Designing a minibinder against a YkgJ family cysteine cluster protein

A lone tryptophan sits among the loops of this site on the YkgJ family cysteine cluster protein from Omnitrophica bacterium, sharing the surface with cysteines, charged side chains and exposed backbone. All structures and binding effects here are model predictions, and experiments might show otherwise.

Target sequence: MTEHIKQFVPSRVCLQCDGCCRFKSADSPWRPKLGPEESAGLAHKITGQDWLDDDGHVRALRSCGENLCRFFNPGDHTCQIYDNRPFECALYPFVLSRSPEGVDVYVHLSCPYVQDTQGSAVLEEYIGYLKGYFQTTAVLDFLGRNAALVHDYSTFFSELQHLFTIKGLRL

Starting binder, 71 residues: MIETFREALAYRRRVARETIARGEFDGDYEEAIELLARLADELDSDAAYRMYRYYRRQKRRLRRRFERRRR

Predicted structure:
Amino acid sequence: MTEHIKQFVPSRVCLQCDGCCRFKSADSPWRPKLGPEESAGLAHKITGQDWLDDDGHVRALRSCGENLCRFFNPGDHTCQIYDNRPFECALYPFVLSRSPEGVDVYVHLSCPYVQDTQGSAVLEEYIGYLKGYFQTTAVLDFLGRNAALVHDYSTFFSELQHLFTIKGLRL
Amino acid sequence: MIETFREALAYRRRVARETIARGEFDGDYEEAIELLARLADELDSDAAYRMYRYYRRQKRRLRRRFERRRR
């Protein structure tokens, strides 16, 4: 990743929530997906195999009636790969979905920080930042090389709020 | 009748605001949380599941806060 994204949700807020690392099912579509460059870069740091499924999503492990991201430690609420988080994790609660004209940016309404900041300058300023971020040549090139990181979330639009369409991105 | 995740969130937000202002829980607060549990199952929704979990924990924090305020 050649262009680092500014994180929206402060880390201390995530420690109170931990929702994005927990899933209702082991095959949840909300599990982070890694691009080939990202998975290759992590292979040098993470021992073992079988941490991604066939589609490139991080596996979820059953623990105490829940499904937890493979890299999440529920004992201390830490991520084993925090310093090298995948693009999707760094972007969350914002997500990308295909549209007829390219790629749309949504925010996932399941994030409590989003709920607390809706209608506020904090959220609006960050959306402005994202519009500029997704006009950066390096970012557009990255998404072009990693088109699989742009999903079709149309069946989840009831959980998402549309923000804007990324201009000039063809997949 | 509340049938969508967005409607459930809006309802919960209103009820939470009223509950905090009043300083005590009522049946509407429980109804708002249980609605998310129902939608998590009916819609097979990670989003509703995550919000249900979050607001259950928030209730415990609010109860302790309300108890400390009483004299």
């Amino acid at each position: 990743m050649t262009e680092h994204i500014k994180q929206f949700v402060p880390s201390r807020v995530c420690l109170q929530c931990d929702g994005c690392c927990r899933f209702k099912s082991a095959d949840s579509p909300w599990r982070p997906k890694l691009g080939p460059e990202e998975s290759a870069g992590l292979a040098h740091k993470i021992t073992g195999q079988d941490w991604l499924d066939d589609d490139g999503h991080v596996r979820a492990l059953r623990s105490c009636g829940e499904n937890l991201c493979r890299f999440f430690n529920p004992g201390d609420h830490t991520c084993q790969i925090y310093d090298n988080r995948p693009f999707e994790c760094a972007l969350y609660p914002f997500v990308l979905s295909r549209s007829p004209e390219g790629v749309d940016v949504y925010v996932h309404l399941s994030c409590p920080y989003v709920q607390d900041t809706q209608g506020s300058a904090v959220l609006e300023e960050y959306i402005g930042y994202l519009k500029g971020y997704f006009q950066t040549t390096a970012v557009l090139d990255f998404l072009g090389r990693n088109a699989a990181l742009v999903h079709d979330y149309s069946t989840f639009f009831s959980e998402l709020q549309h923000l804007f369409t990324i201009k000039g991105l063809r997949l | 009748m509340i049938e969508t995740f967005r409607e459930a969130l809006a309802y919960r937000r209103r009820v939470a605001r009223e509950t905090i202002a009043r300083g005590e829980f009522d049946g509407d607060y429980e109804e708002a949380i249980e609605l998310l549990a129902r939608l998590a199952d009916e819609l097979d929704s990670d989003a509703a599941y995550r919000m249900y979990r979050y607001y259950r924990r928030q209730k415990r924090r609010l109860r302790r806060r309300f108890e400390r305020r009483r004299r």

Numbered residues belong to the target unless marked as the binder's, while positions always refer to the binder. Its first helix meets L109, Q115 and E159, and its third runs past W30, K24, G19 and P112. Each mutant derives from the parent sequence, the best design so far.

If L to I at position 9 goes ahead, the parent sequence is predicted to be roughly matched as a binder. This first-helix side chain trades packing on L109 for packing on Q115, perhaps an even exchange. Leucine stays.

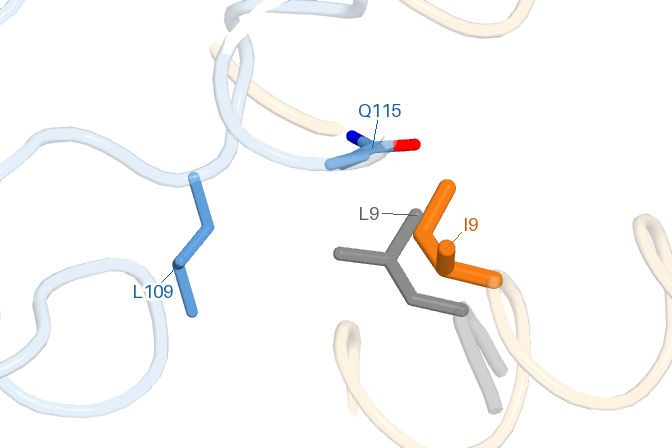
L to I at position 9, with the old side chain gray, the new one orange and target L109 and Q115 blue. Here and below, any dashes link polar atoms that lie close in one sampled model; the description keeps to bonds found in a majority of the models.

For A to Q at position 47, the predicted consequence is far worse binding. The third-helix alanine rests against E159, whereas the mutant cannot be placed reliably on the target. There may be too little room for glutamine, and alanine stays.

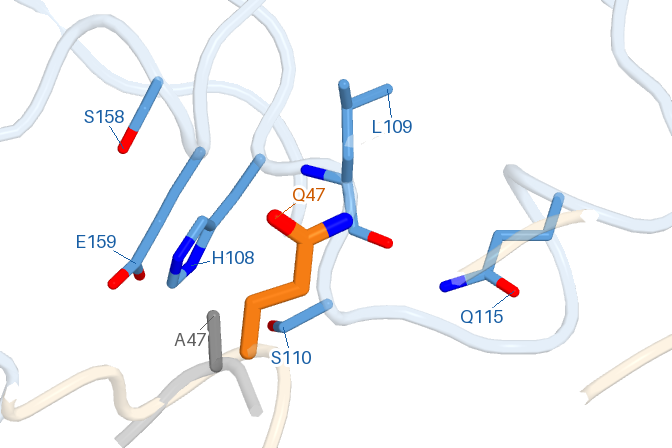
A to Q at position 47, with target H108, S110 and E159.

As a result of D to N at position 44 and Y to M at position 55, predicted affinity is gained. The loop aspartate only grazed K24, but asparagine hydrogen-bonds to it. In the third helix, methionine gives up tyrosine's marginal contact with Q115, which the first helix now engages more fully. Neither substitution can be credited alone, and both are carried forward.

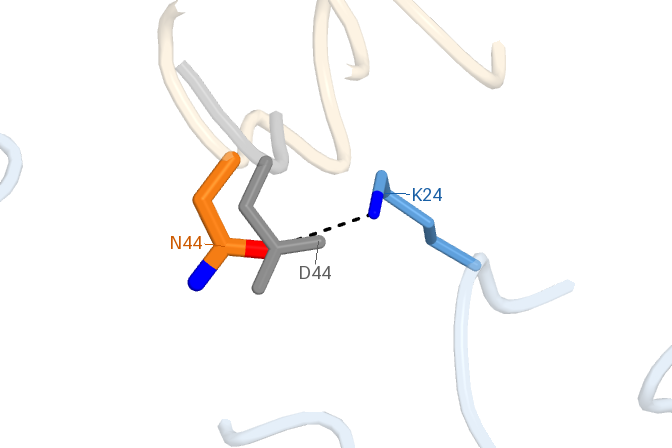
D to N at position 44, with target K24.

Benchmarked against the parent sequence, the mutant with R to Y at position 50 and R to L at position 61 ranks lower for predicted binding. Tyrosine still packs against G19 and F23 but loses arginine's hydrogen bonds to Y92 and the backbone of G19, C20 and R22. That seems the likelier cost, since position 61 loses only a faint contact with Q16. Neither is kept.

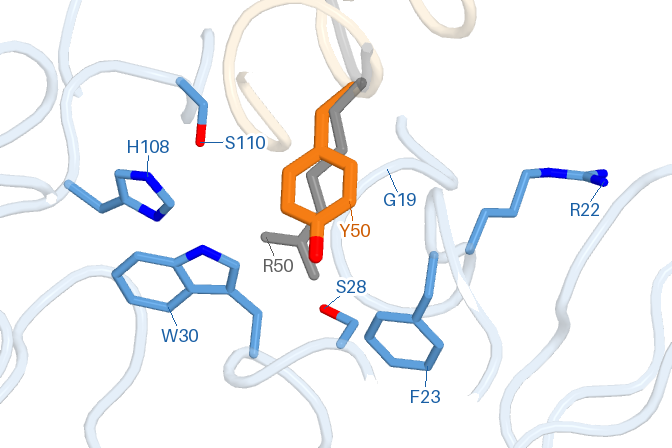
R to Y at position 50, with target G19, R22, F23 and S110.

If A to D at position 40 goes ahead, the parent sequence is expected to remain much the better binder. The second-helix alanine hardly reaches K24, and the mutant has no dependable bound arrangement. The contacts do not explain so large a loss.

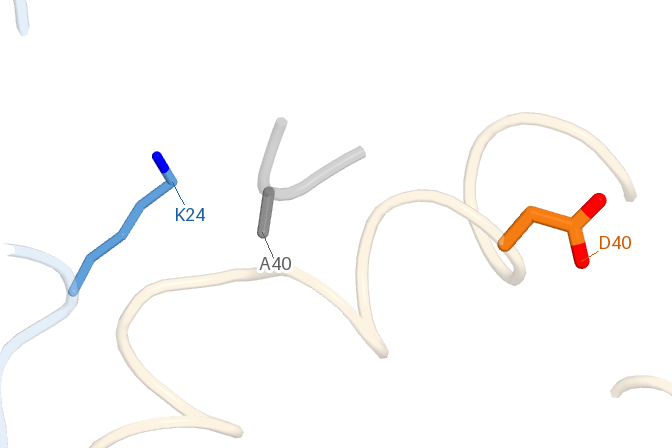
A to D at position 40, overlaid on the parent pose, with target K24.

For L to I at position 9, now on the updated parent sequence, predicted binding improves. Both side chains pack against L109 and Q115, but binder R12 and R13 gain salt bridges to D116. The same substitution was neutral earlier, so its value appears to depend on the changes at positions 44 and 55. Isoleucine is carried forward.

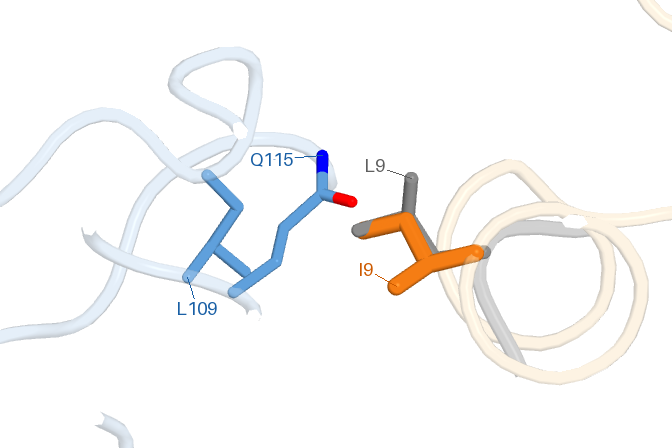
L to I at position 9, with target L109 and Q115.

As a result of A to Q at position 47 and Y to R at position 49, much predicted affinity is lost. Alanine lay against S110 and E159, while tyrosine covered F23 and K24 and hydrogen-bonded to E66. No convincing complex forms, as with this glutamine alone, so arginine's effect is unknown. Both are dropped.

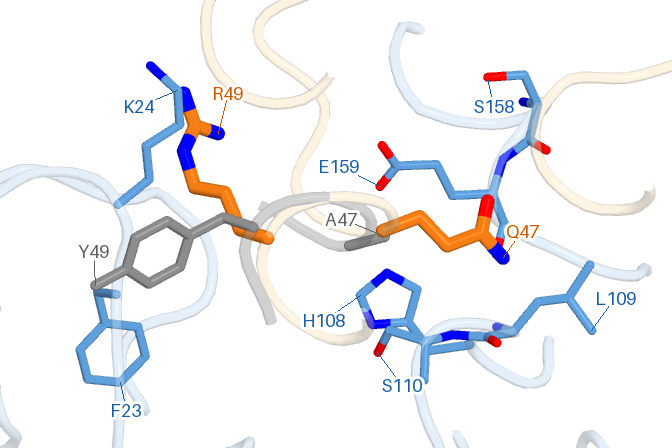
A to Q at position 47 and Y to R at position 49, overlaid on the parent pose, with target F23, K24, S110 and E159.

Compared with the parent sequence, the mutant with I to V at position 9 and R to L at position 57 ranks about equally for predicted binding. Valine keeps Q115 but leaves L109. Leucine forfeits arginine's bond to the C17 backbone and salt bridge to D18, yet removes a positive charge near R22. Binder R53 picks up D18, possibly compensating. The parent sequence stands.

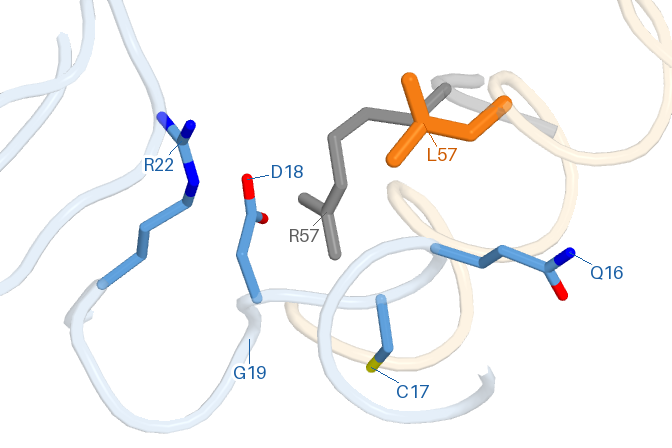
R to L at position 57, with target Q16, C17, D18 and R22.

With N to Q at position 44 and A to K at position 47, the parent sequence is predicted to remain by far the stronger binder. Glutamine loses the hydrogen bond to K24. Lysine adds contacts with W30, H108 and Y92, but fitting a long, charged side chain into alanine's space may cost more than they return.

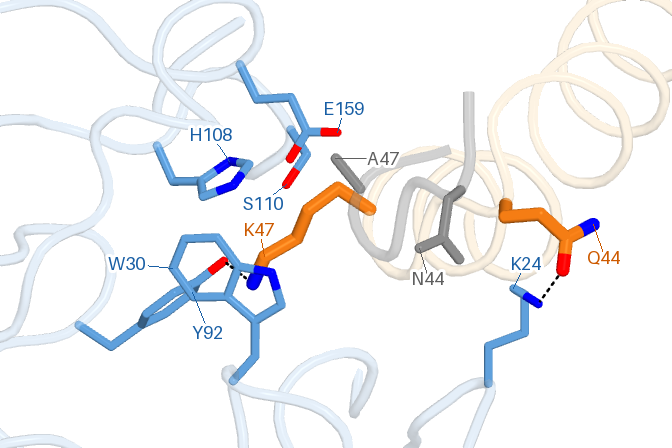
N to Q at position 44 and A to K at position 47, with target K24, W30, Y92 and H108.

For R to K at position 12 and Y to K at position 49, computed binding worsens sharply. The mutant finds no reliable placement and is set aside. Lysine may replace neither arginine's bonds to Q115 and D116 nor tyrosine's broad face against F23 and K24, though the effects cannot be separated.

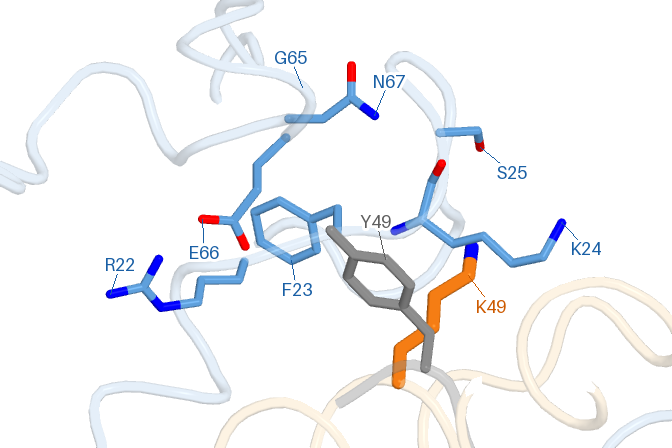
Y to K at position 49, overlaid on the parent pose, with target F23, K24 and E66.

As a result of S to A at position 45 and R to Y at position 57, predicted affinity falls steeply. Alanine lacks the hydroxyl that tied the binder's loop to E159, and tyrosine exchanges C17 and D18 for Q16. Since an earlier mutant tolerated leucine at position 57, losing serine may matter more. Neither is kept.

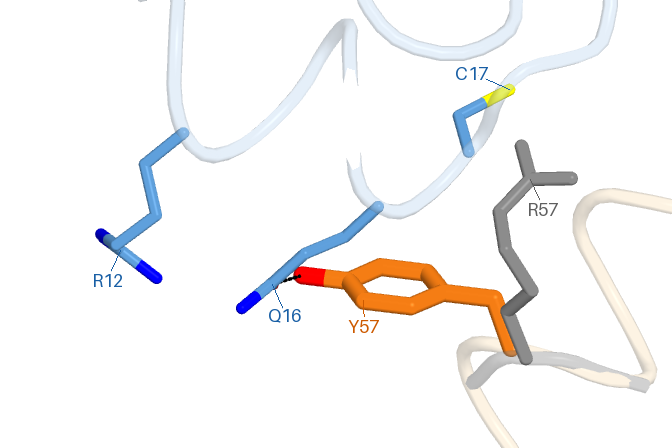
R to Y at position 57, the old binder overlaid on the new pose, with target R12, Q16 and C17.

Benchmarked against the parent sequence, the mutant with R to Y at position 50 and R to K at position 57 ranks far lower for predicted binding. Lysine preserves the D18 salt bridge, but tyrosine retains only packing against G19. This again suggests that the hydrogen bonds of binder R50 matter. Both are dropped.

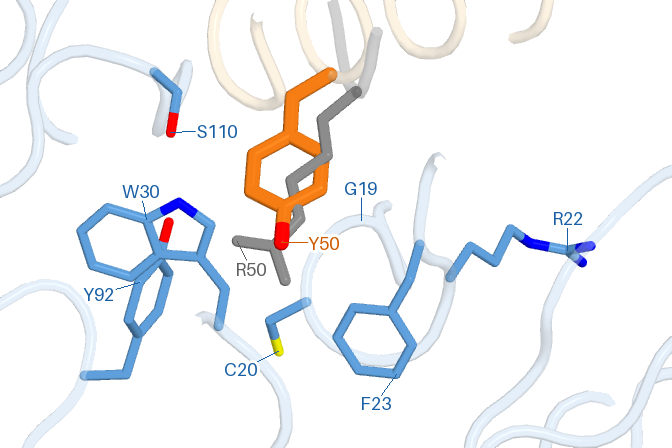
R to Y at position 50, with target G19, C20, R22 and Y92.

If M to R at position 51 goes ahead, the parent sequence is expected to stay far ahead as a binder. Methionine lies against P112 and Q115, and the mutant's placement is uncertain. A bulky, charged group probably fits poorly here.

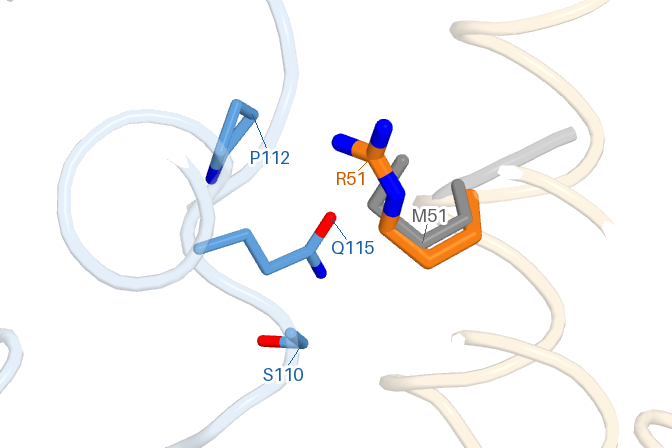
M to R at position 51, with target S110, P112 and Q115.

For R to N at position 12 and R to W at position 57, modelled binding worsens. Neither new side chain holds a stable target contact, and their predecessors' salt bridges to D116 and D18 disappear, a plausible cause. The parent sequence stands.

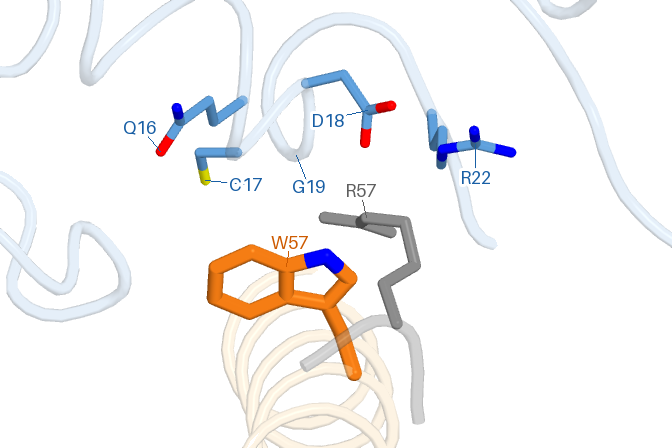
R to W at position 57, with target C17, D18 and R22.

As a result of M to N at position 51 and R to H at position 53, predicted affinity is gained. Asparagine replaces methionine's packing with hydrogen bonds to Q115 and the S110 backbone. Histidine gives up the E66 salt bridge but packs against both E66 and R22, perhaps because a mostly neutral ring sits more easily beside arginine. The pair shares the credit and is carried forward.

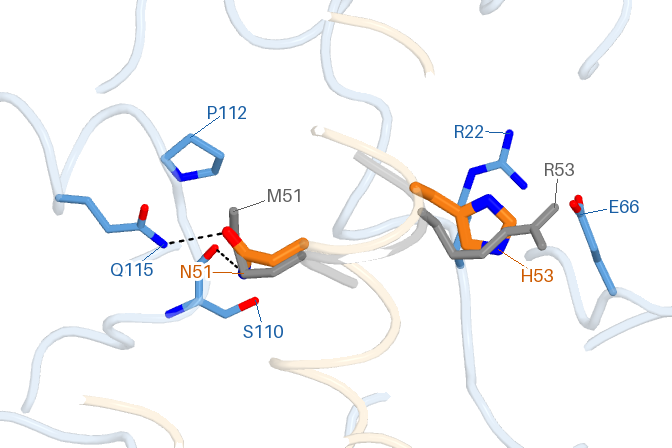
M to N at position 51 and R to H at position 53, with target R22, E66, S110 and Q115.

Set against the parent sequence, the mutant with S to Y at position 45 and Y to Q at position 54 ranks far lower for predicted binding. It yields no trustworthy complex. Tyrosine may crowd the spot where serine bonded to E159, and glutamine may miss the ring's packing against C17 and P112. Neither is kept.

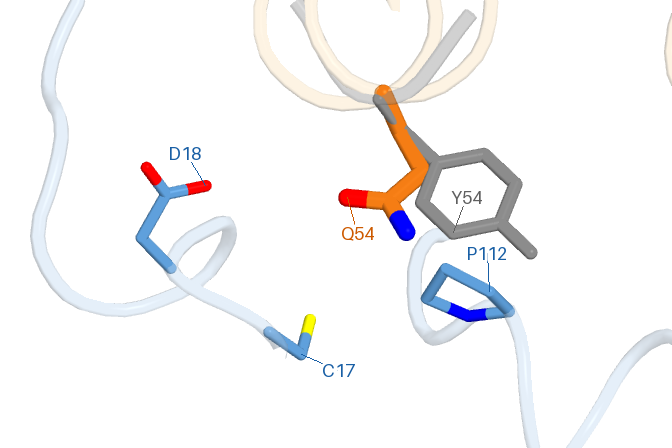
Y to Q at position 54, with target C17, D18 and P112.

The best design carries binder I9, N44, N51, H53 and M55, and is predicted to bind far better than the start, with a confidently modelled interface.

Final sequence: MIETFREAIAYRRRVARETIARGEFDGDYEEAIELLARLADELNSDAAYRNYHYMRRQKRRLRRRFERRRR

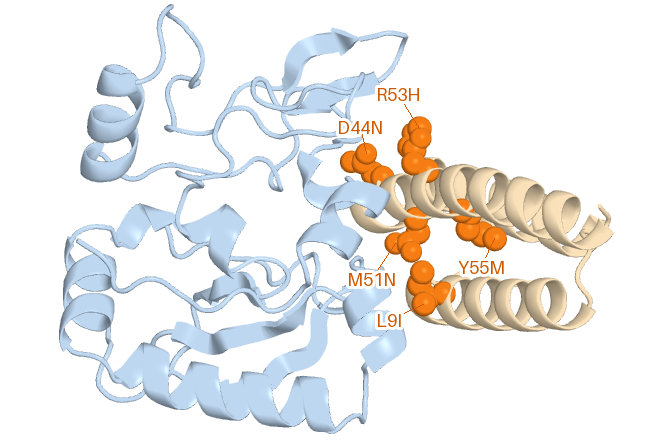
The whole final complex, with the target pale blue, the binder pale orange and side chains that differ from the start as orange spheres.

The predictions favor an interface built around the third helix. Arginine at position 50 bonds to Y92 and the backbone around C20, aspartate at 46 meets K24, S28 and W30, and a small alanine at 47 fits against S110 and E159. Tyrosines at 49 and 54 cover F23 and P112 respectively, while asparagine at 51 and histidine at 53 are favored as a pair. Arginine at 57 reaches D18, though it appears replaceable in some settings.

Around that core, the models favor serine at 45 for E159, aspartate at 41 for K24, and isoleucine at 9 with arginines at 12 and 13 for Q115 and D116. Isoleucine helps only once asparagine at 44 and methionine at 55 are present. The predictions argue against long side chains at 47, aspartate at 40 and arginine at 51. Less firmly, because the evidence comes from paired substitutions, they also discourage tyrosine at 50, positive charge at 49 and replacing serine at 45.